# Designing a nanobody against an archaeal exosome protein

Our target is an exosome protein from a Methanomassiliicoccales archaeon, possibly just one domain of it. The site lies mostly on beta strands, with neighboring loops and a little helix.

Here is the target: MSLHYLAFRTLVHATESEEKVFEVMRFVTSLEELSRTEVQGHHGNAIVILEGEIKKSREIDGFFNRMDREALEEIIKSLDQRVDENCHIYFRLDKQEAYQGRIVLAGHEDFIQVRGNVKSYPKRRDSAMGSIREYLDSFIKNH

And here is our starting nanobody: QVQLQESGGGLVQAGGSLRLSCAASGNTFSIKSIGWYRQAPGKEREFVAAISRGGSTDYADSVKGRFTISRDNAKNTVYLQMNSLKPEDTAVYYCASDNLFYWGQGTQVTVSS

Computed backbone of the complex, before any changes:
Amino acid sequence: MSLHYLAFRTLVHATESEEKVFEVMRFVTSLEELSRTEVQGHHGNAIVILEGEIKKSREIDGFFNRMDREALEEIIKSLDQRVDENCHIYFRLDKQEAYQGRIVLAGHEDFIQVRGNVKSYPKRRDSAMGSIREYLDSFIKNH
Amino acid sequence: QVQLQESGGGLVQAGGSLRLSCAASGNTFSIKSIGWYRQAPGKEREFVAAISRGGSTDYADSVKGRFTISRDNAKNTVYLQMNSLKPEDTAVYYCASDNLFYWGQGTQVTVSS
């Protein structure tokens, strides 16, 4: 397993049901509990941030096993744009598709942000790229 | 793919000043503005000030006239100059992107009476 954790974050906009967004996050993360931060916004309106983190290898493997094959293939294809100098991988999930039971990449602004911390030795981006590519490729072979 | 990092917090007496910095790195082109938020113990995180890429500024009413936000585009750094500090300004100060998906880790500001 090539990830130390996956961290998930989404916003609950003022026009959204917090309960529905909570259910989406529970589906995506398989967590029973999420962190909730209420932020008083620029004009005094409240914005809710929901966050979750999974660290166990079985839970992380389970997440990628549930991801749509095409979404996983797109992450692999675009790794150069998704892995940073701090050995983190980023991608975004479609909130509305997640409500429908599908884990696919977002094409629009309303998303769940995912950040993964890549295990690598040495701790460099090029090593992290190789490590995460090999890991993600293993899920393609099992699909 | 943006990292934000705050610095400059500390302990200061009421009436004093501090200058906070928020260094941005990564793919910062997509960020329209950077803002400062603060959270005191037991309270919600609240807006303090924001500055757009073009230099437009906005402030919470509670800090207008005391705080000044600025930016150095060459350094990808946003500053918050805090003057005439009051004990009620005591909080962890966070910088964040305008879409609220990128946050720093926070820097503690403590204003003693």

Numbering runs sequentially along each chain, without an antibody scheme. Every structure and binding effect you'll see is computed, and none has been tested experimentally.

At the start, the binder's framework pairs backbone to backbone with target Glu38 and Gln40, while its CDR3 loop reaches toward target Arg9 and Leu11. We compare each design with the best so far, which I'll call the reference.

## 1. Valine in place of Tyr102

Here's my read on valine in place of the binder's Tyr102: probably no real difference in predicted affinity. This CDR3 tyrosine hydrogen-bonds to target Arg92, whereas valine only grazes target Arg9. That bond appears dispensable. The starting design remains our reference.

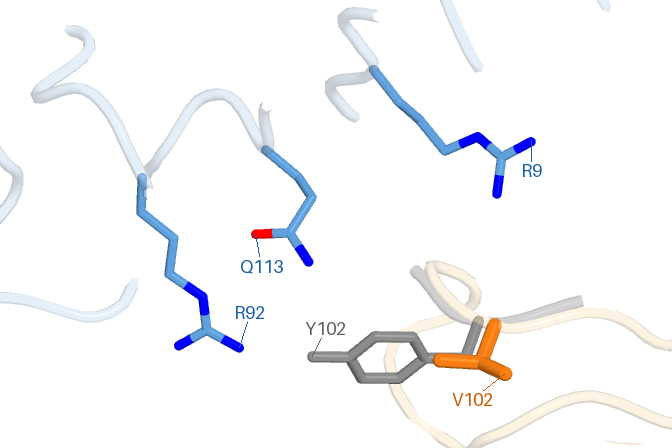
Binder Tyr102 (old side chain, gray) and valine (new, orange), with target Arg9, Arg92 and Gln113 in blue. The close-ups each come from a single predicted structure, whose polar contacts are dashed; the description keeps to bonds found in a majority of the models.

## 2. Tryptophan in place of Phe101

If we introduce tryptophan in place of Phe101, also in CDR3, we expect looser binding. Phenylalanine rests against target Arg9, Leu11, Phe111 and Gln113, and its backbone hydrogen-bonds to Arg9. With tryptophan, the complex cannot be placed reliably. Perhaps the double ring is too bulky. We keep phenylalanine.

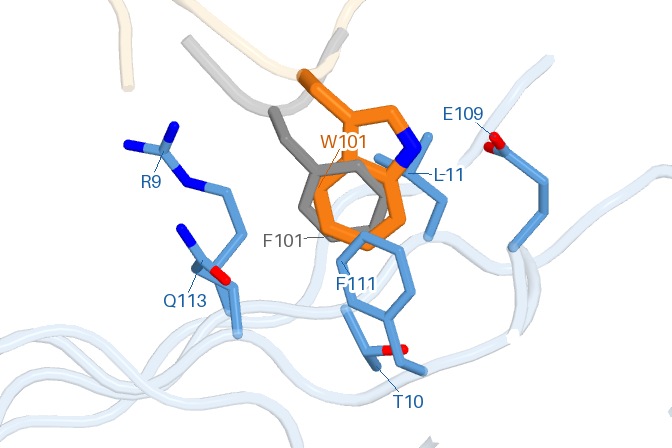
Tryptophan replacing binder Phe101, with target Arg9, Leu11, Phe111 and Gln113.

## 3. Glutamine in place of Asn99

With glutamine in place of CDR3's Asn99, the binder is predicted to be far looser than the reference. Asparagine only brushes target Leu11, yet lengthening it leaves no trustworthy pose. The contacts don't explain this, though asparagine might help shape the loop. It stays.

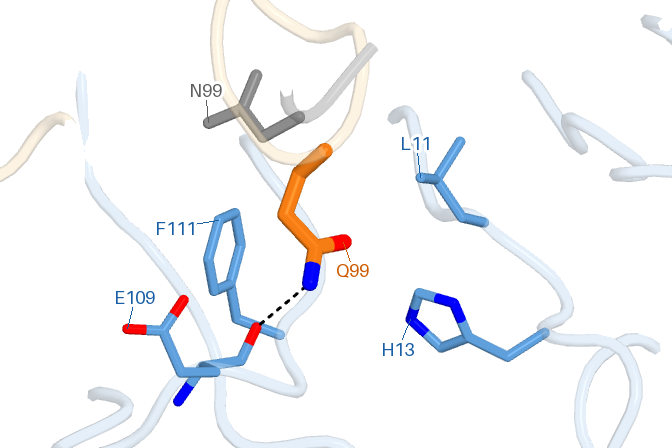
Glutamine replacing binder Asn99, with target Leu11, His13, Glu109 and Phe111.

## 4. Isoleucine in place of Leu100

The predicted effect of isoleucine in place of CDR3's Leu100 is strongly negative. Leucine lies against target Leu11 and Ile47, a hydrophobic patch. Isoleucine is just as greasy, but its pose is uncertain. It branches closer to the backbone, so shape may be the trouble. We keep leucine.

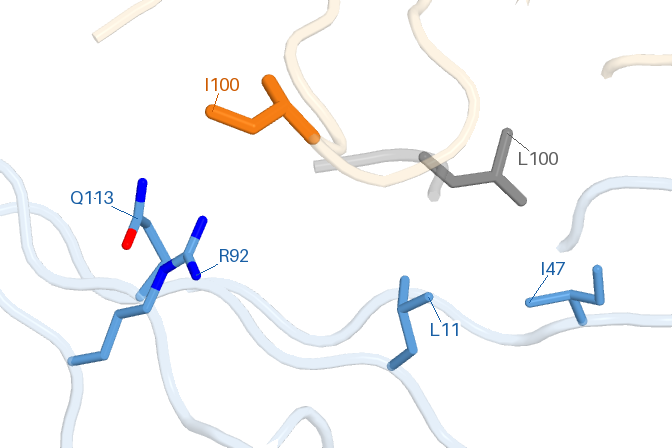
Isoleucine replacing binder Leu100, laid onto the earlier pose, with target Leu11 and Ile47.

## 5. Tyrosine in place of Phe101

Once we have tyrosine in place of Phe101, the binder is predicted to hold the target far more tightly. The ring no longer packs against target Arg9, but the backbone bond to it survives, as does packing with target Leu11, Phe111 and Gln113. What's new is a hydrogen bond to Phe111's backbone. The added hydroxyl plausibly anchors a ring that already fits. This becomes our reference.

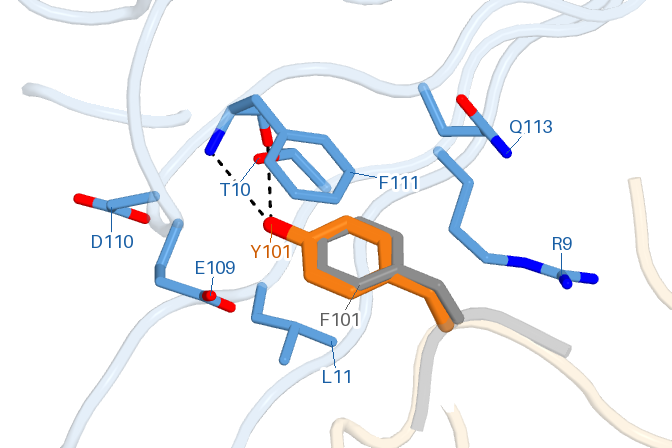
Tyrosine replacing binder Phe101, with target Arg9, Leu11, Phe111 and Gln113.

## 6. Serine in place of Leu100

My read on serine in place of Leu100 is a large predicted loss in affinity. Leucine's packing against target Leu11 and Ile47 gives way to an unresolved pose. Serine is presumably too small and polar to cover that patch, so the reference stands.

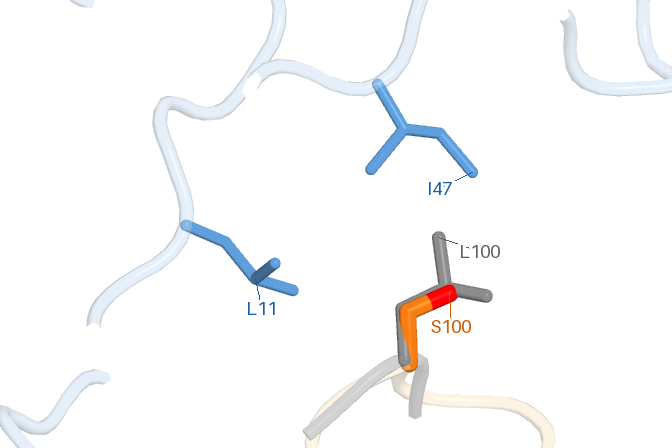
Serine replacing binder Leu100, with target Leu11 and Ile47.

## 7. Glutamine in place of Tyr101

If we put glutamine in place of Tyr101, we expect weaker binding. Tyrosine's contacts give way to a hydrogen bond with the backbone of target Glu109, and the whole binder shifts. Its N-terminus gains bonds to target Arg92 but loses hold of target Asp84 and Tyr90. Apparently hydrogen bonding cannot substitute for the ring. We keep tyrosine.

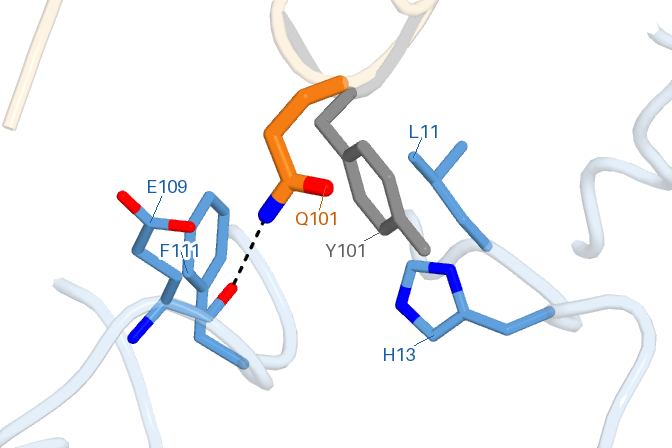
Glutamine replacing binder Tyr101, the old binder laid onto the new pose, with target Leu11, Glu109 and Phe111.

## 8. Lysine in place of Tyr102

Lysine in place of Tyr102 comes out far looser than the reference in the predictions. In this reference, the tyrosine hydrogen-bonds to target Gln113; with lysine, no dependable pose emerges. Since valine was tolerated earlier, I suspect the positive charge, which would sit near target Arg9 and Arg92. Tyrosine stays.

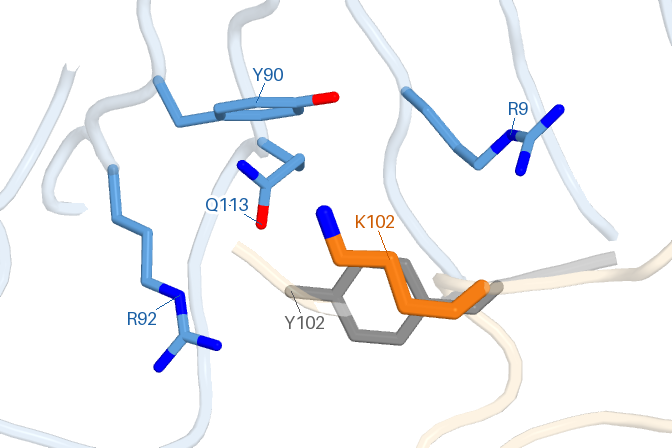
Lysine replacing binder Tyr102, with target Arg9, Tyr90, Arg92 and Gln113.

## 9. Threonine in place of Tyr101

The computed effect of threonine in place of Tyr101 is strongly negative, and the pose becomes unreliable. Threonine has a hydroxyl too, but is probably too short to reach the backbone of target Phe111 or replace the ring against target Leu11. The reference is unchanged.

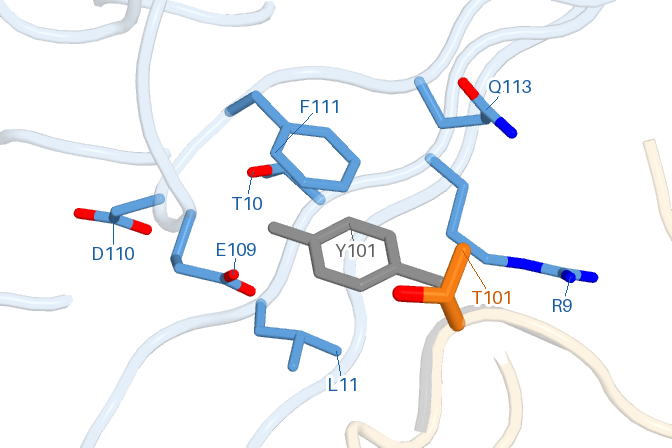
Threonine replacing binder Tyr101, laid onto the earlier pose, with target Arg9, Leu11 and Phe111.

## 10. Aspartate in place of Tyr101

Once aspartate stands in place of Tyr101, predicted binding is much looser. Where tyrosine packed and bonded, aspartate merely skims target Leu11, His13 and Phe111. The binder shifts, finding bonds to target His42, Asn45 and Arg92 while releasing Asp84 and Tyr90. A short, charged group seems ill suited to this largely hydrophobic spot. We keep tyrosine.

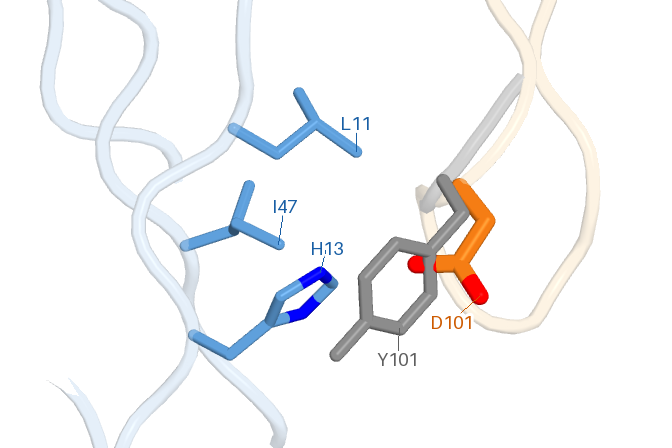
Aspartate replacing binder Tyr101, the old binder laid onto the new pose, with target Leu11, His13 and Ile47.

## 11. Arginine in place of Leu100

Here's my read on arginine in place of Leu100: a large drop in predicted affinity. There is no credible pose to inspect, but we would be putting a charge where leucine meets target Leu11 and Ile47, which is likely costly. Leucine stays.

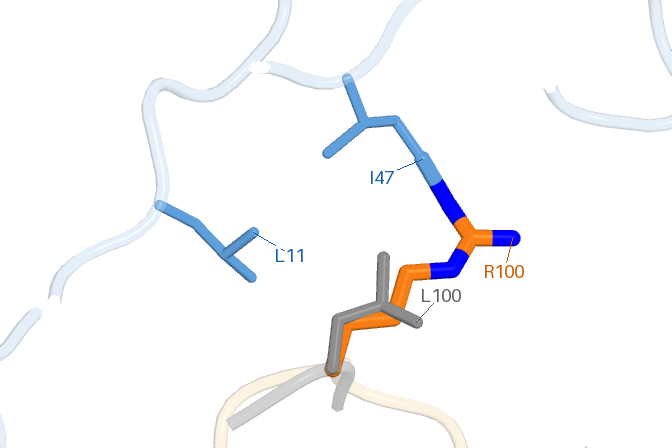
Arginine replacing binder Leu100, with target Leu11 and Ile47.

## 12. Asparagine in place of Leu100

If we try asparagine in place of Leu100, we expect looser binding. It retains contact with target Ile47 but loses Leu11, and binder Tyr101 slips off target Gln113. Asparagine resembles leucine in outline, which may preserve the pose, but its polar amide seems a poorer partner for the patch. The reference holds.

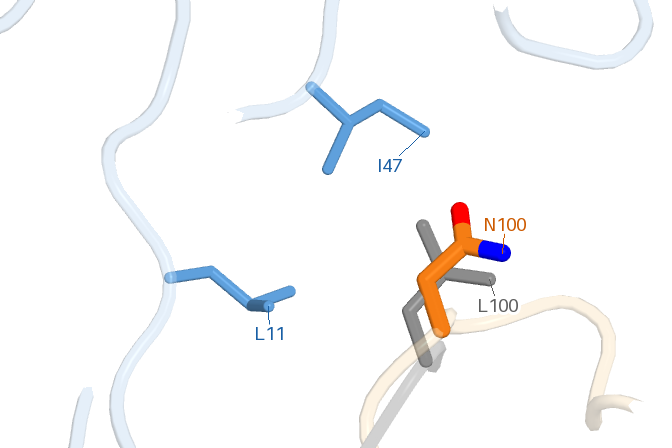
Asparagine replacing binder Leu100, with target Leu11 and Ile47.

## 13. Tyrosine in place of Leu100

With tyrosine in place of Leu100, the binder is predicted to be tighter than the reference. The ring still covers target Leu11 and Ile47, adds packing against Gly41, and hydrogen-bonds to the backbone of target His42. That extra reach seems to outweigh binder Tyr101 losing contact with target Gln113. Our new reference carries both Tyr100 and Tyr101.

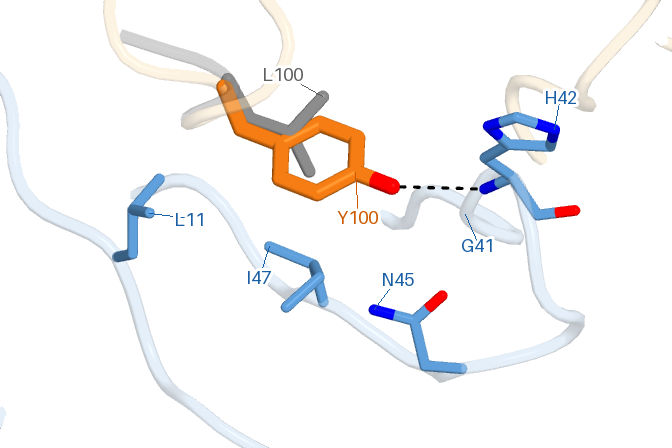
Tyrosine replacing binder Leu100, with target Leu11, Gly41, His42 and Ile47.

## 14. Tyrosine in place of Asp58

The predicted effect of tyrosine in place of Asp58, over in CDR2, is negative. Aspartate both touches and hydrogen-bonds to target His42; tyrosine only touches it. Meanwhile, binder Tyr101 regains target Gln113, and binder Tyr100 loses target Gly41. The missing bond is a plausible cause, and we keep aspartate.

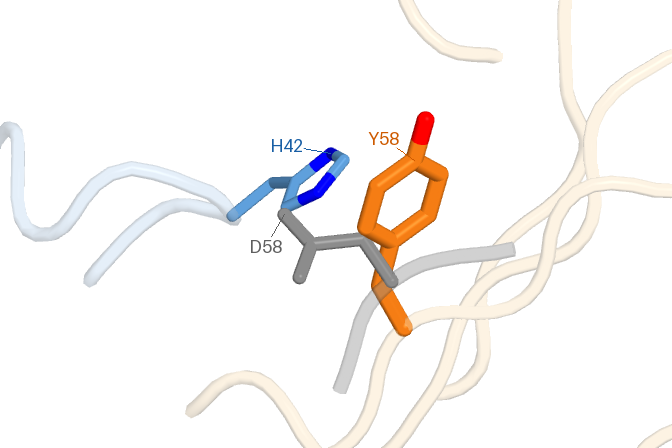
Tyrosine replacing binder Asp58, with target His42.

## 15. Methionine in place of Tyr101

Once we put methionine in place of Tyr101, the modeled binder holds on more loosely. Methionine preserves the backbone bond to target Arg9 and packs against Arg9, Leu11, Phe111 and Gln113, much as phenylalanine did. But it lacks the hydrogen bond to Phe111's backbone, again suggesting that the hydroxyl matters. Tyrosine stays.

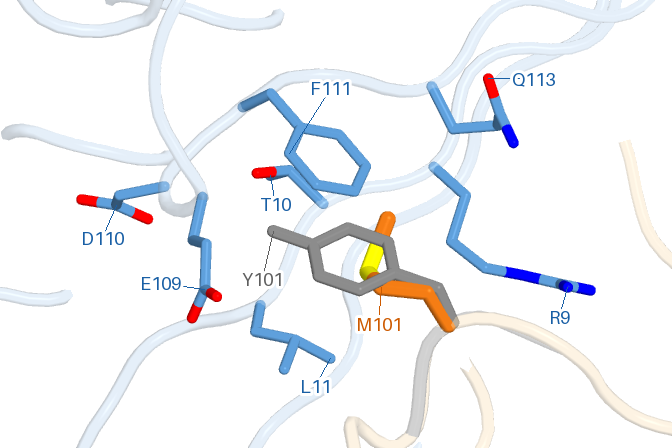
Methionine replacing binder Tyr101, with target Arg9, Leu11, Phe111 and Gln113.

## What this target wants

Our best is design 13, whose two mutations are tyrosines in place of Leu100 and Phe101. It has a confidently modeled interface and is predicted to bind far better than the start.

Here is its sequence: QVQLQESGGGLVQAGGSLRLSCAASGNTFSIKSIGWYRQAPGKEREFVAAISRGGSTDYADSVKGRFTISRDNAKNTVYLQMNSLKPEDTAVYYCASDNYYYWGQGTQVTVSS

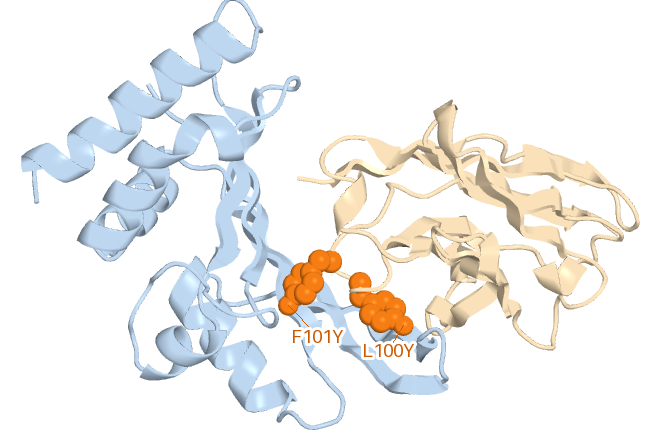
The whole final complex, target pale blue and binder pale orange, with the side chains changed from the start as orange spheres.

The predictions favor tyrosine at binder positions 100 and 101, each covering hydrophobic surface and bonding to the target's backbone. Position 100 spans target Leu11, Gly41 and Ile47 and bonds to His42; position 101 meets Leu11 and bonds to Phe111 and Arg9. They also favor keeping binder Asn99, and Asp58 for its bond to target His42.

The framework supplies the rest, though we never vary it. Binder Arg45 and Phe47 pair with the target strand at Glu38 and Gln40, binder Trp103 covers target Val39 and Ile49, and binder Gln3 bonds to target Asp84, Asn86 and Tyr90.

As for what to avoid, the predictions disfavor small polar, amide, charged or beta-branched side chains at 100 and 101, and tryptophan or methionine at 101. Position 102 appears to tolerate valine, but keep lysine away from the target's nearby arginines.